Student: Here are the sequences.
The target, a globin-sensor domain-containing protein from Xanthobacteraceae: MATPPDAETVSAPAAPLDFERLVAAVLPLDHYHRELEPLLPDLVRIVQLNDQLNGAFRRIADRAGFAEGGEVERKHLGDDAEAVHTFFEYVYFASPAFLSTVGEWPLGGVRG
The starting design, a 64-residue minibinder: QLKFLISMLKSMKEVAEEKGKDPKLFYQMLEGYLKELEKNSPDEDEKEEIEINLKILRVIFFSP

Predicted structure:
Amino acid sequence: MATPPDAETVSAPAAPLDFERLVAAVLPLDHYHRELEPLLPDLVRIVQLNDQLNGAFRRIADRAGFAEGGEVERKHLGDDAEAVHTFFEYVYFASPAFLSTVGEWPLGGVRG
Amino acid sequence: QLKFLISMLKSMKEVAEEKGKDPKLFYQMLEGYLKELEKNSPDEDEKEEIEINLKILRVIFFSP
Repeated sequence: MATPPDAETVSAPAAPLDFERLVAAVLPLDHYHRELEPLLPDLVRIVQLNDQLNGAFRRIADRAGFAEGGEVERKHLGDDAEAVHTFFEYVYFASPAFLSTVGEWPLGGVRG
Repeated sequence: QLKFLISMLKSMKEVAEEKGKDPKLFYQMLEGYLKELEKNSPDEDEKEEIEINLKILRVIFFSP
């Protein structure tokens, strides 16, 4: 029954990942996650646009079995942990600029 | 890695521009962050690397 075997390459292994779900699943592993949640669409867009971040998130998904319903855990960051943290960190420190044209903090998250 | 940072910063700028963000504000936020990292760095080689990153940031955000 197991589904983890690499011999099962029949399904589209390069099928479009739901990056919105994937980034949302990785984000809680970073300590900036609360501040970045309102920026999730922007995070996703950057990951899709940037080949290196795209690759990093795909590798994380593969390690977690994300397409098969696996949950992303810290161990699945693997060698990509530094790049993912740097990405979240830089977006976090630029976040006021990303949010400024919205007029105020997105109320969909915690007002904090 | 410098290549990753450059690539990432370009992508961040591109997305910010798609949303009509002010490049000056975006630059100021990142500049402030890098300067804080430089101030707190105990390693002279790291400080020099951060100064290179500041120059790159300036080029990315103030050049076409």
Where do they meet?

Tutor: On a mostly helical patch of the target. The binder's first helix lies along target residues D42 to L53 and reaches T86, F87 and Y90, while its second covers E89 to F98. All structures and outcomes here are computed predictions, not measurements.

Student: Where does L2Y+K21M+L25K+Y33M stand against the starting design?

Tutor: About level in predicted binding, so the start remains the incumbent, our best design so far. In the binder's loop, M21 settles against target A97, which position 25 lets go. M33 keeps target F93 but gives up the tyrosine's hydrogen bond to E89, and position 2 stays off the interface. Gains and losses may cancel.

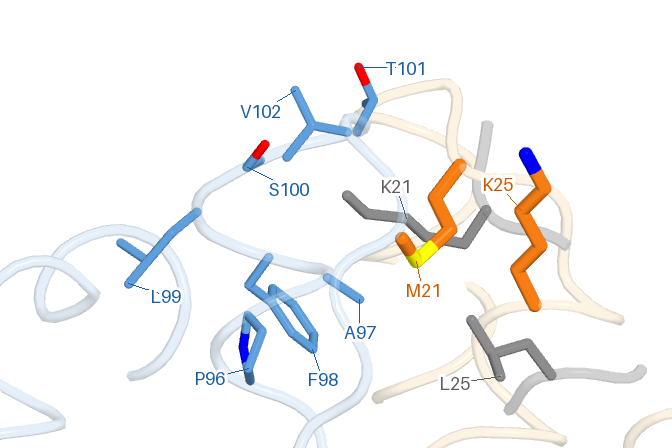
K21M and L25K near target A97 and F98, with old side chains gray, new ones orange and target residues blue. Each close-up shows one of several predicted models, with close polar atoms joined by dashes; the description keeps to bonds found in a majority of the models.

Student: What does S11T do to the strength of the complex?

Tutor: It strengthens the modelled complex and is carried forward. In the first helix, threonine keeps serine's hydrogen bond to target N50 and adds packing against I46 and L49. Its extra methyl group probably suits those hydrophobic neighbors, although binder E14 loses touch with L49.

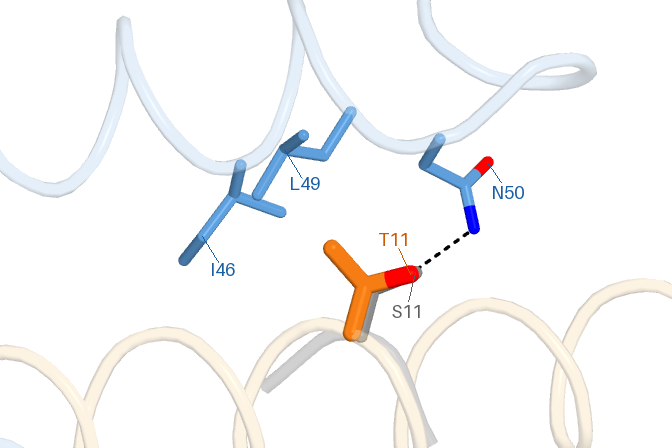
S11T with target I46, L49 and N50.

Student: Does L5E+L25K+M29G reduce the binder's hold?

Tutor: Yes, the predicted hold is reduced, so the incumbent stays. E5 adds a hydrogen bond to target Y90, but in the second helix K25 leaves target A97, and glycine at 29 gives up methionine's packing on A94, P96 and W105. The blame can't be divided among them.

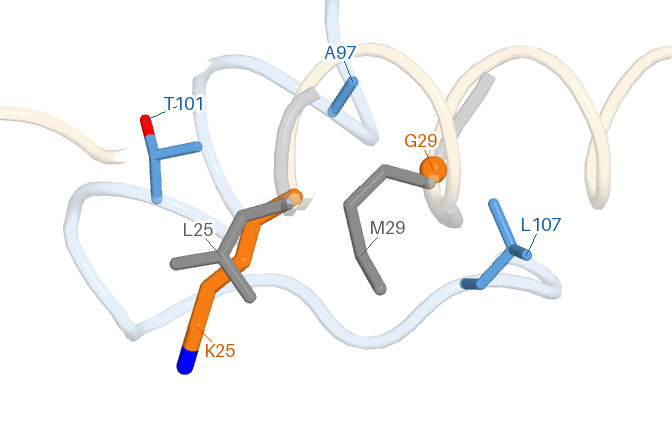
M29G and L25K near target A97, T101 and L107, with the old binder laid onto the new pose.

Student: Is L5V+S7W+M12Y+M29I a help, a hindrance or neither?

Tutor: A large predicted hindrance, and it is discarded. No reliable binding arrangement emerges, so there are no new contacts to read. In the incumbent, S7 hydrogen-bonds to target N50 and M12 nestles against Y90, V91 and F98. Bulky rings may not fit there, but that is a guess.

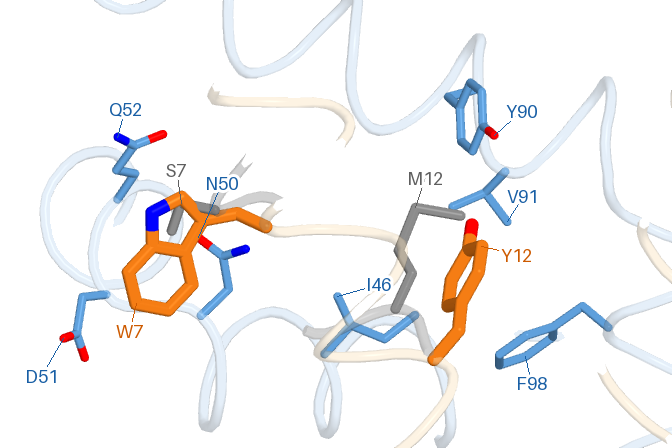
M12Y and S7W with target I46, N50, Y90, V91 and F98.

Student: If K21Y+F26I+Y33M were the only difference from the incumbent, would binding stay the same?

Tutor: No, it is predicted to increase, and all three are kept. Y21 trades lysine's contacts with target F98, including a backbone hydrogen bond, for packing on T101. The smaller I26 holds F98 but leaves A94 and A97. M33 still lies against target E89, Y90 and F93, without the hydrogen bond, and binder L30 gains F93. The hydrophobic surfaces may fit better, though no single substitution can claim the gain.

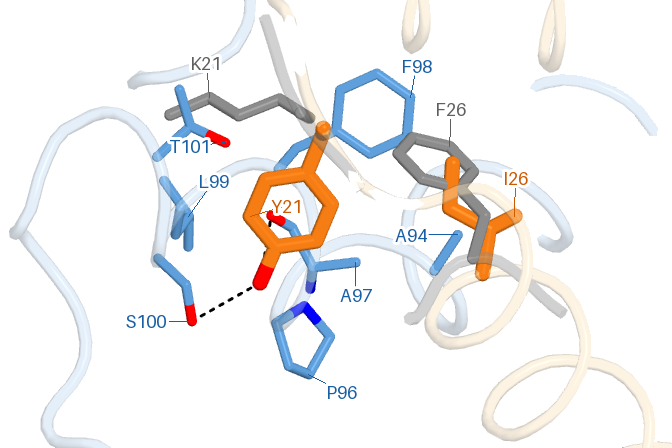
K21Y and F26I with target A94, A97, F98 and T101.

Student: Where does L25K alone stand?

Tutor: Level with the incumbent in the prediction, and it isn't adopted. Lysine lies against target A97 as leucine does, presumably using the hydrocarbon part of its side chain, and binder I26 picks up A97 too.

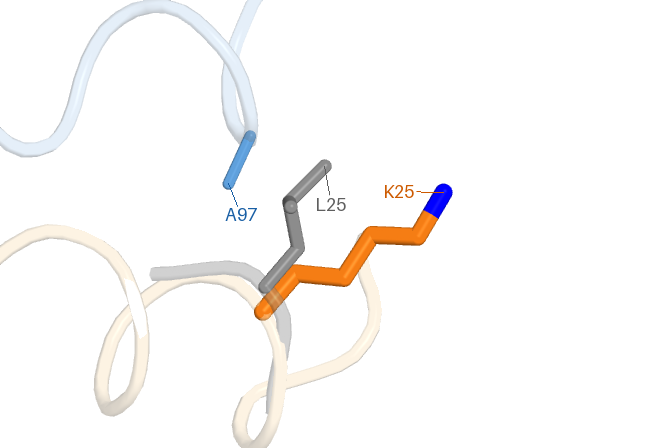
L25K beside target A97.

Student: What does F4M+L25Y+M33I+N53S do to the complex?

Tutor: It weakens the computed binding, so it is dropped. Binder F4 spans target Q52, L53, A83 and T86, whereas methionine reaches only Q52 and A83. I33 retains only F93, and Y25 merely grazes A97. In the binder's third helix, S53 gains a hydrogen bond to target Y90, apparently too little to offset the lost packing.

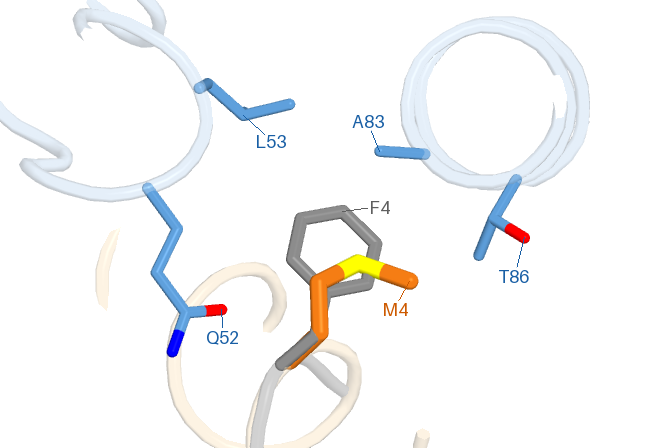
F4M with target Q52, L53, A83 and T86.

Student: Does K19R+L25K+M29G+E48R loosen the hold?

Tutor: No, the predicted hold becomes firmer, and this is the new incumbent. R19 keeps the salt bridge to target D42 and adds a hydrogen bond to the backbone of P41, as arginine's broad charged tip allows. K25 moves to target L99, G29 gives up P96, and binder Y21 shifts onto P96 instead. R48 makes no lasting contact. Arginine 19 is a plausible contributor, but it isn't tested alone.

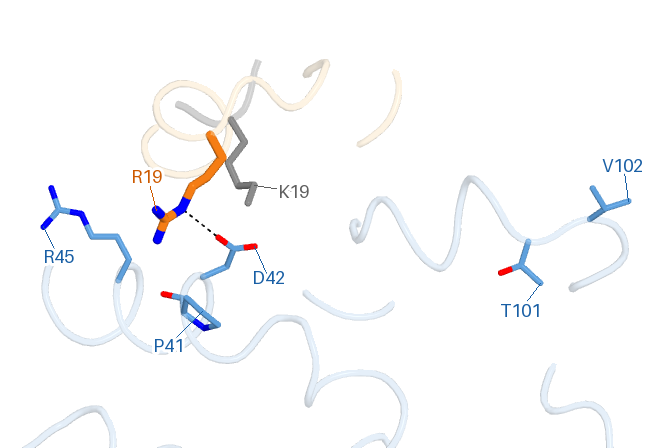
K19R with target P41, D42 and R45.

Student: What is the verdict on M8L?

Tutor: Neither help nor hindrance to predicted binding, so methionine stays. Both side chains rest against target T86, F87 and Y90, suggesting that this first-helix position accepts either medium-sized hydrophobic residue.

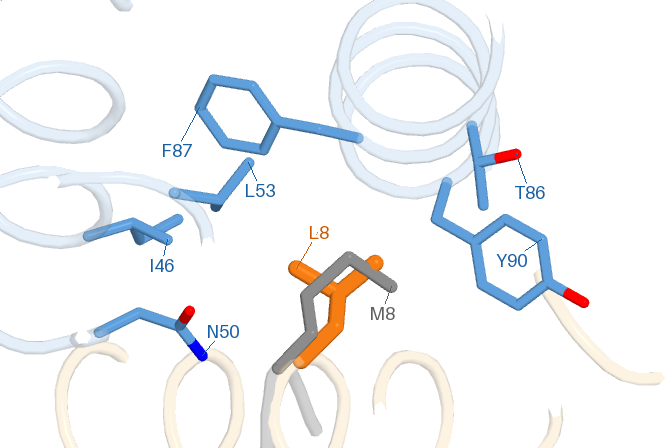
M8L with target T86, F87 and Y90.

Student: With L9F+V15I+N53H as the only change, would binding remain the same?

Tutor: No, it is expected to fall sharply, and the variant is set aside. It has no trustworthy bound structure. In the incumbent, L9 touches target Y90, N53 brushes it, and V15 sits against R45 and I46. Each replacement is larger, so crowding is possible, but the contacts can't identify a cause.

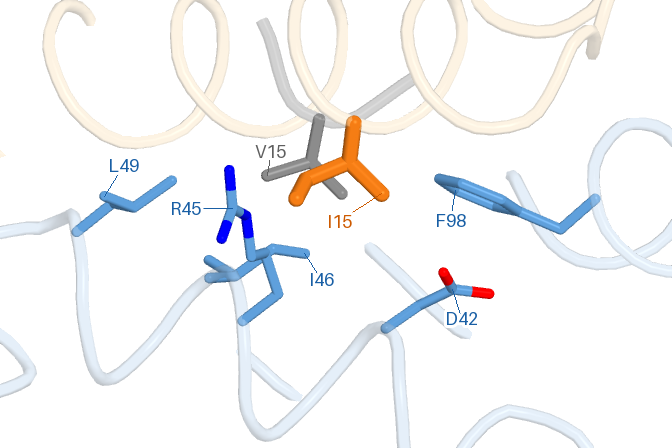
V15I with target D42, R45, I46 and L49.

Student: Where does K3M+L5E stand?

Tutor: Far behind the incumbent in predicted binding, so neither is kept. Position 3 only skims target Q52 with either residue. E5 still lies against target Y90 and adds a hydrogen bond, so the contacts don't explain the drop. Putting a charge in leucine's place beside that ring may be costly in this setting.

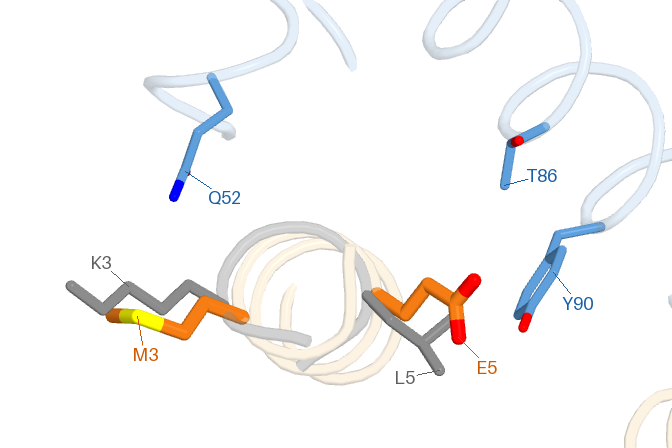
L5E and K3M with target Q52, T86 and Y90.

Student: What does Q28K+L37K do to the strength of the complex?

Tutor: It strengthens it in the prediction, and both carry forward. In the second helix, L37 has no stable contact, but K37 forms a salt bridge with target E89. Position 28 stays clear of the target either way. The new charge pair is the likeliest explanation, though the two substitutions aren't separated.

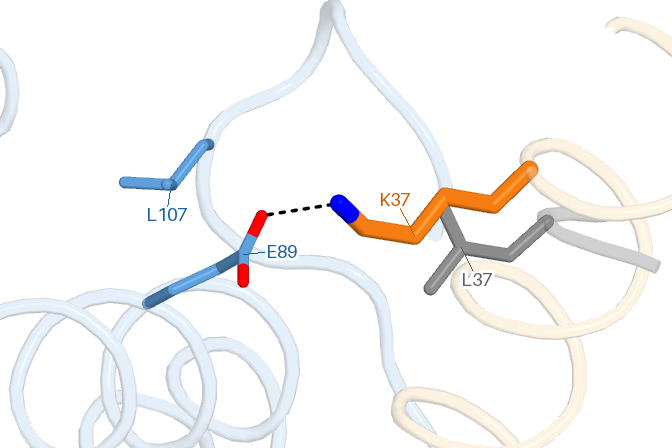
L37K with target E89 and L107.

Student: Does S7T+R19D+I26F+G29W reduce the hold?

Tutor: Yes, the modelled hold is greatly reduced, and the incumbent stands. T7 preserves the hydrogen bonds to target N50, F26 keeps A94, and W29 gains P96. But D19 replaces the salt bridge to target D42 with a negative charge close to it, and binder M33 loses E89. Repulsion is the natural suspect, although unproven.

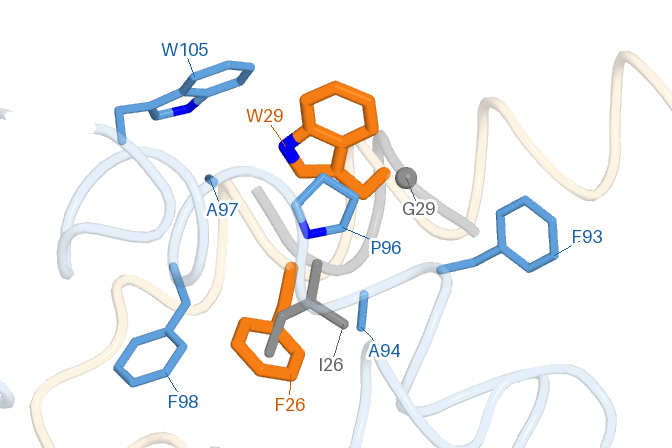
G29W and I26F with target F93, A94, P96 and F98.

Student: Is G32Y a help or a hindrance?

Tutor: Neither, by the prediction, so glycine remains. Tyrosine reaches from the second helix to target F98, where glycine makes no contact. An added aromatic contact doesn't guarantee a better design.

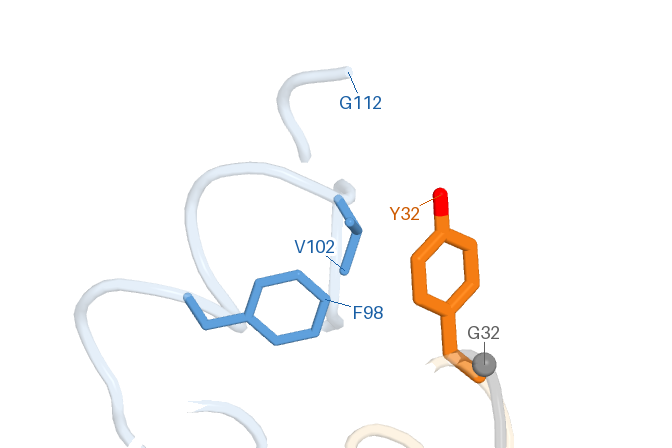
G32Y with target F98, V102 and G112.

Student: If L5E were the only difference, would binding stay the same?

Tutor: No, predicted binding decreases greatly, and it is rejected. Leucine packs against target Y90, while glutamate only brushes Y90 and T86, though binder M8 gains target L53. Here the substitution is isolated, and it suggests that this incumbent needs leucine's hydrophobic cover beside Y90.

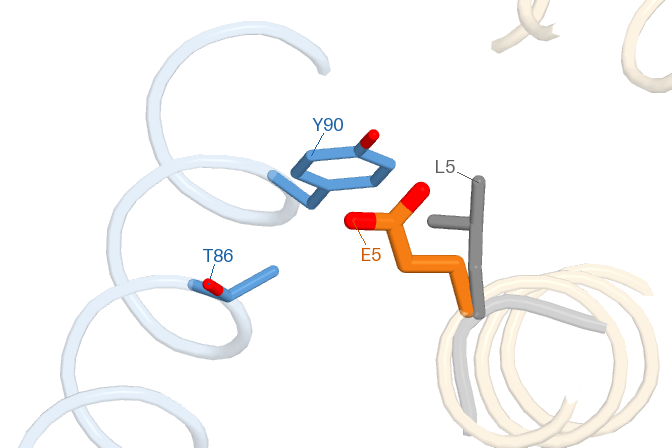
L5E with target T86 and Y90.

Student: Where does L5E+L9F+E17R+N53L stand?

Tutor: Ahead of the incumbent in predicted binding, and it takes over. E5 and F9 both pack against target Y90, the binder's L53 just brushes it, and R17 has no steady contact. Binder M8 trades target T86 for target L53, K25 gains A97, and L30 loses F93 and A94. Perhaps phenylalanine and the new leucine supply the hydrophobic surroundings that L5E removes, but the contacts don't settle it. Both L5E and L9F also appear in much poorer variants, so their company seems to matter.

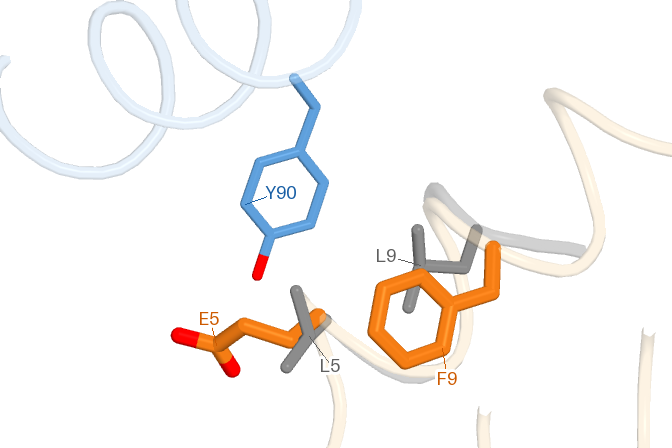
L5E and L9F beside target Y90.

Student: Which design is best overall?

Tutor: That one. Its modelled interface is confident, and it is predicted to bind far better than the start.
Its sequence: QLKFEISMFKTMKEVARERGYDPKKIYKGLEGMLKEKEKNSPDEDEKREIEILLKILRVIFFSP

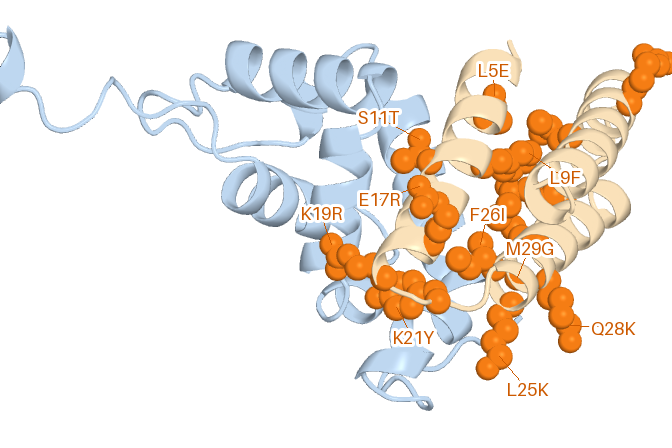
The final complex, with the target pale blue, the binder pale orange and side chains that differ from the start as orange spheres.

Student: So what does this target want from a binder?

Tutor: The predictions favor a hydrophobic center around target Y90, supplied by binder M8, F9, M12, L30 and M33, with leucine equally acceptable at 8. F4 covers target Q52, L53, A83 and T86, V15 meets I46, and I26 and Y21 lie against F98. Target N50 is served by small hydroxyl side chains at binder 7 and 11, with threonine preferred at 11.

Around that center, they favor opposite charges: binder R19 with target D42, K37 with E89, and E18 with R45. Binder position 25 takes leucine or lysine, and a ring at 32 adds nothing clear.

They argue against an acid at 19, thinner packing at 4 and 33, and several bulkier substitutions at once along the first helix, though that evidence comes from combinations. Glutamate at 5 is disfavored alone, and appears in an improved design only alongside L9F+E17R+N53L.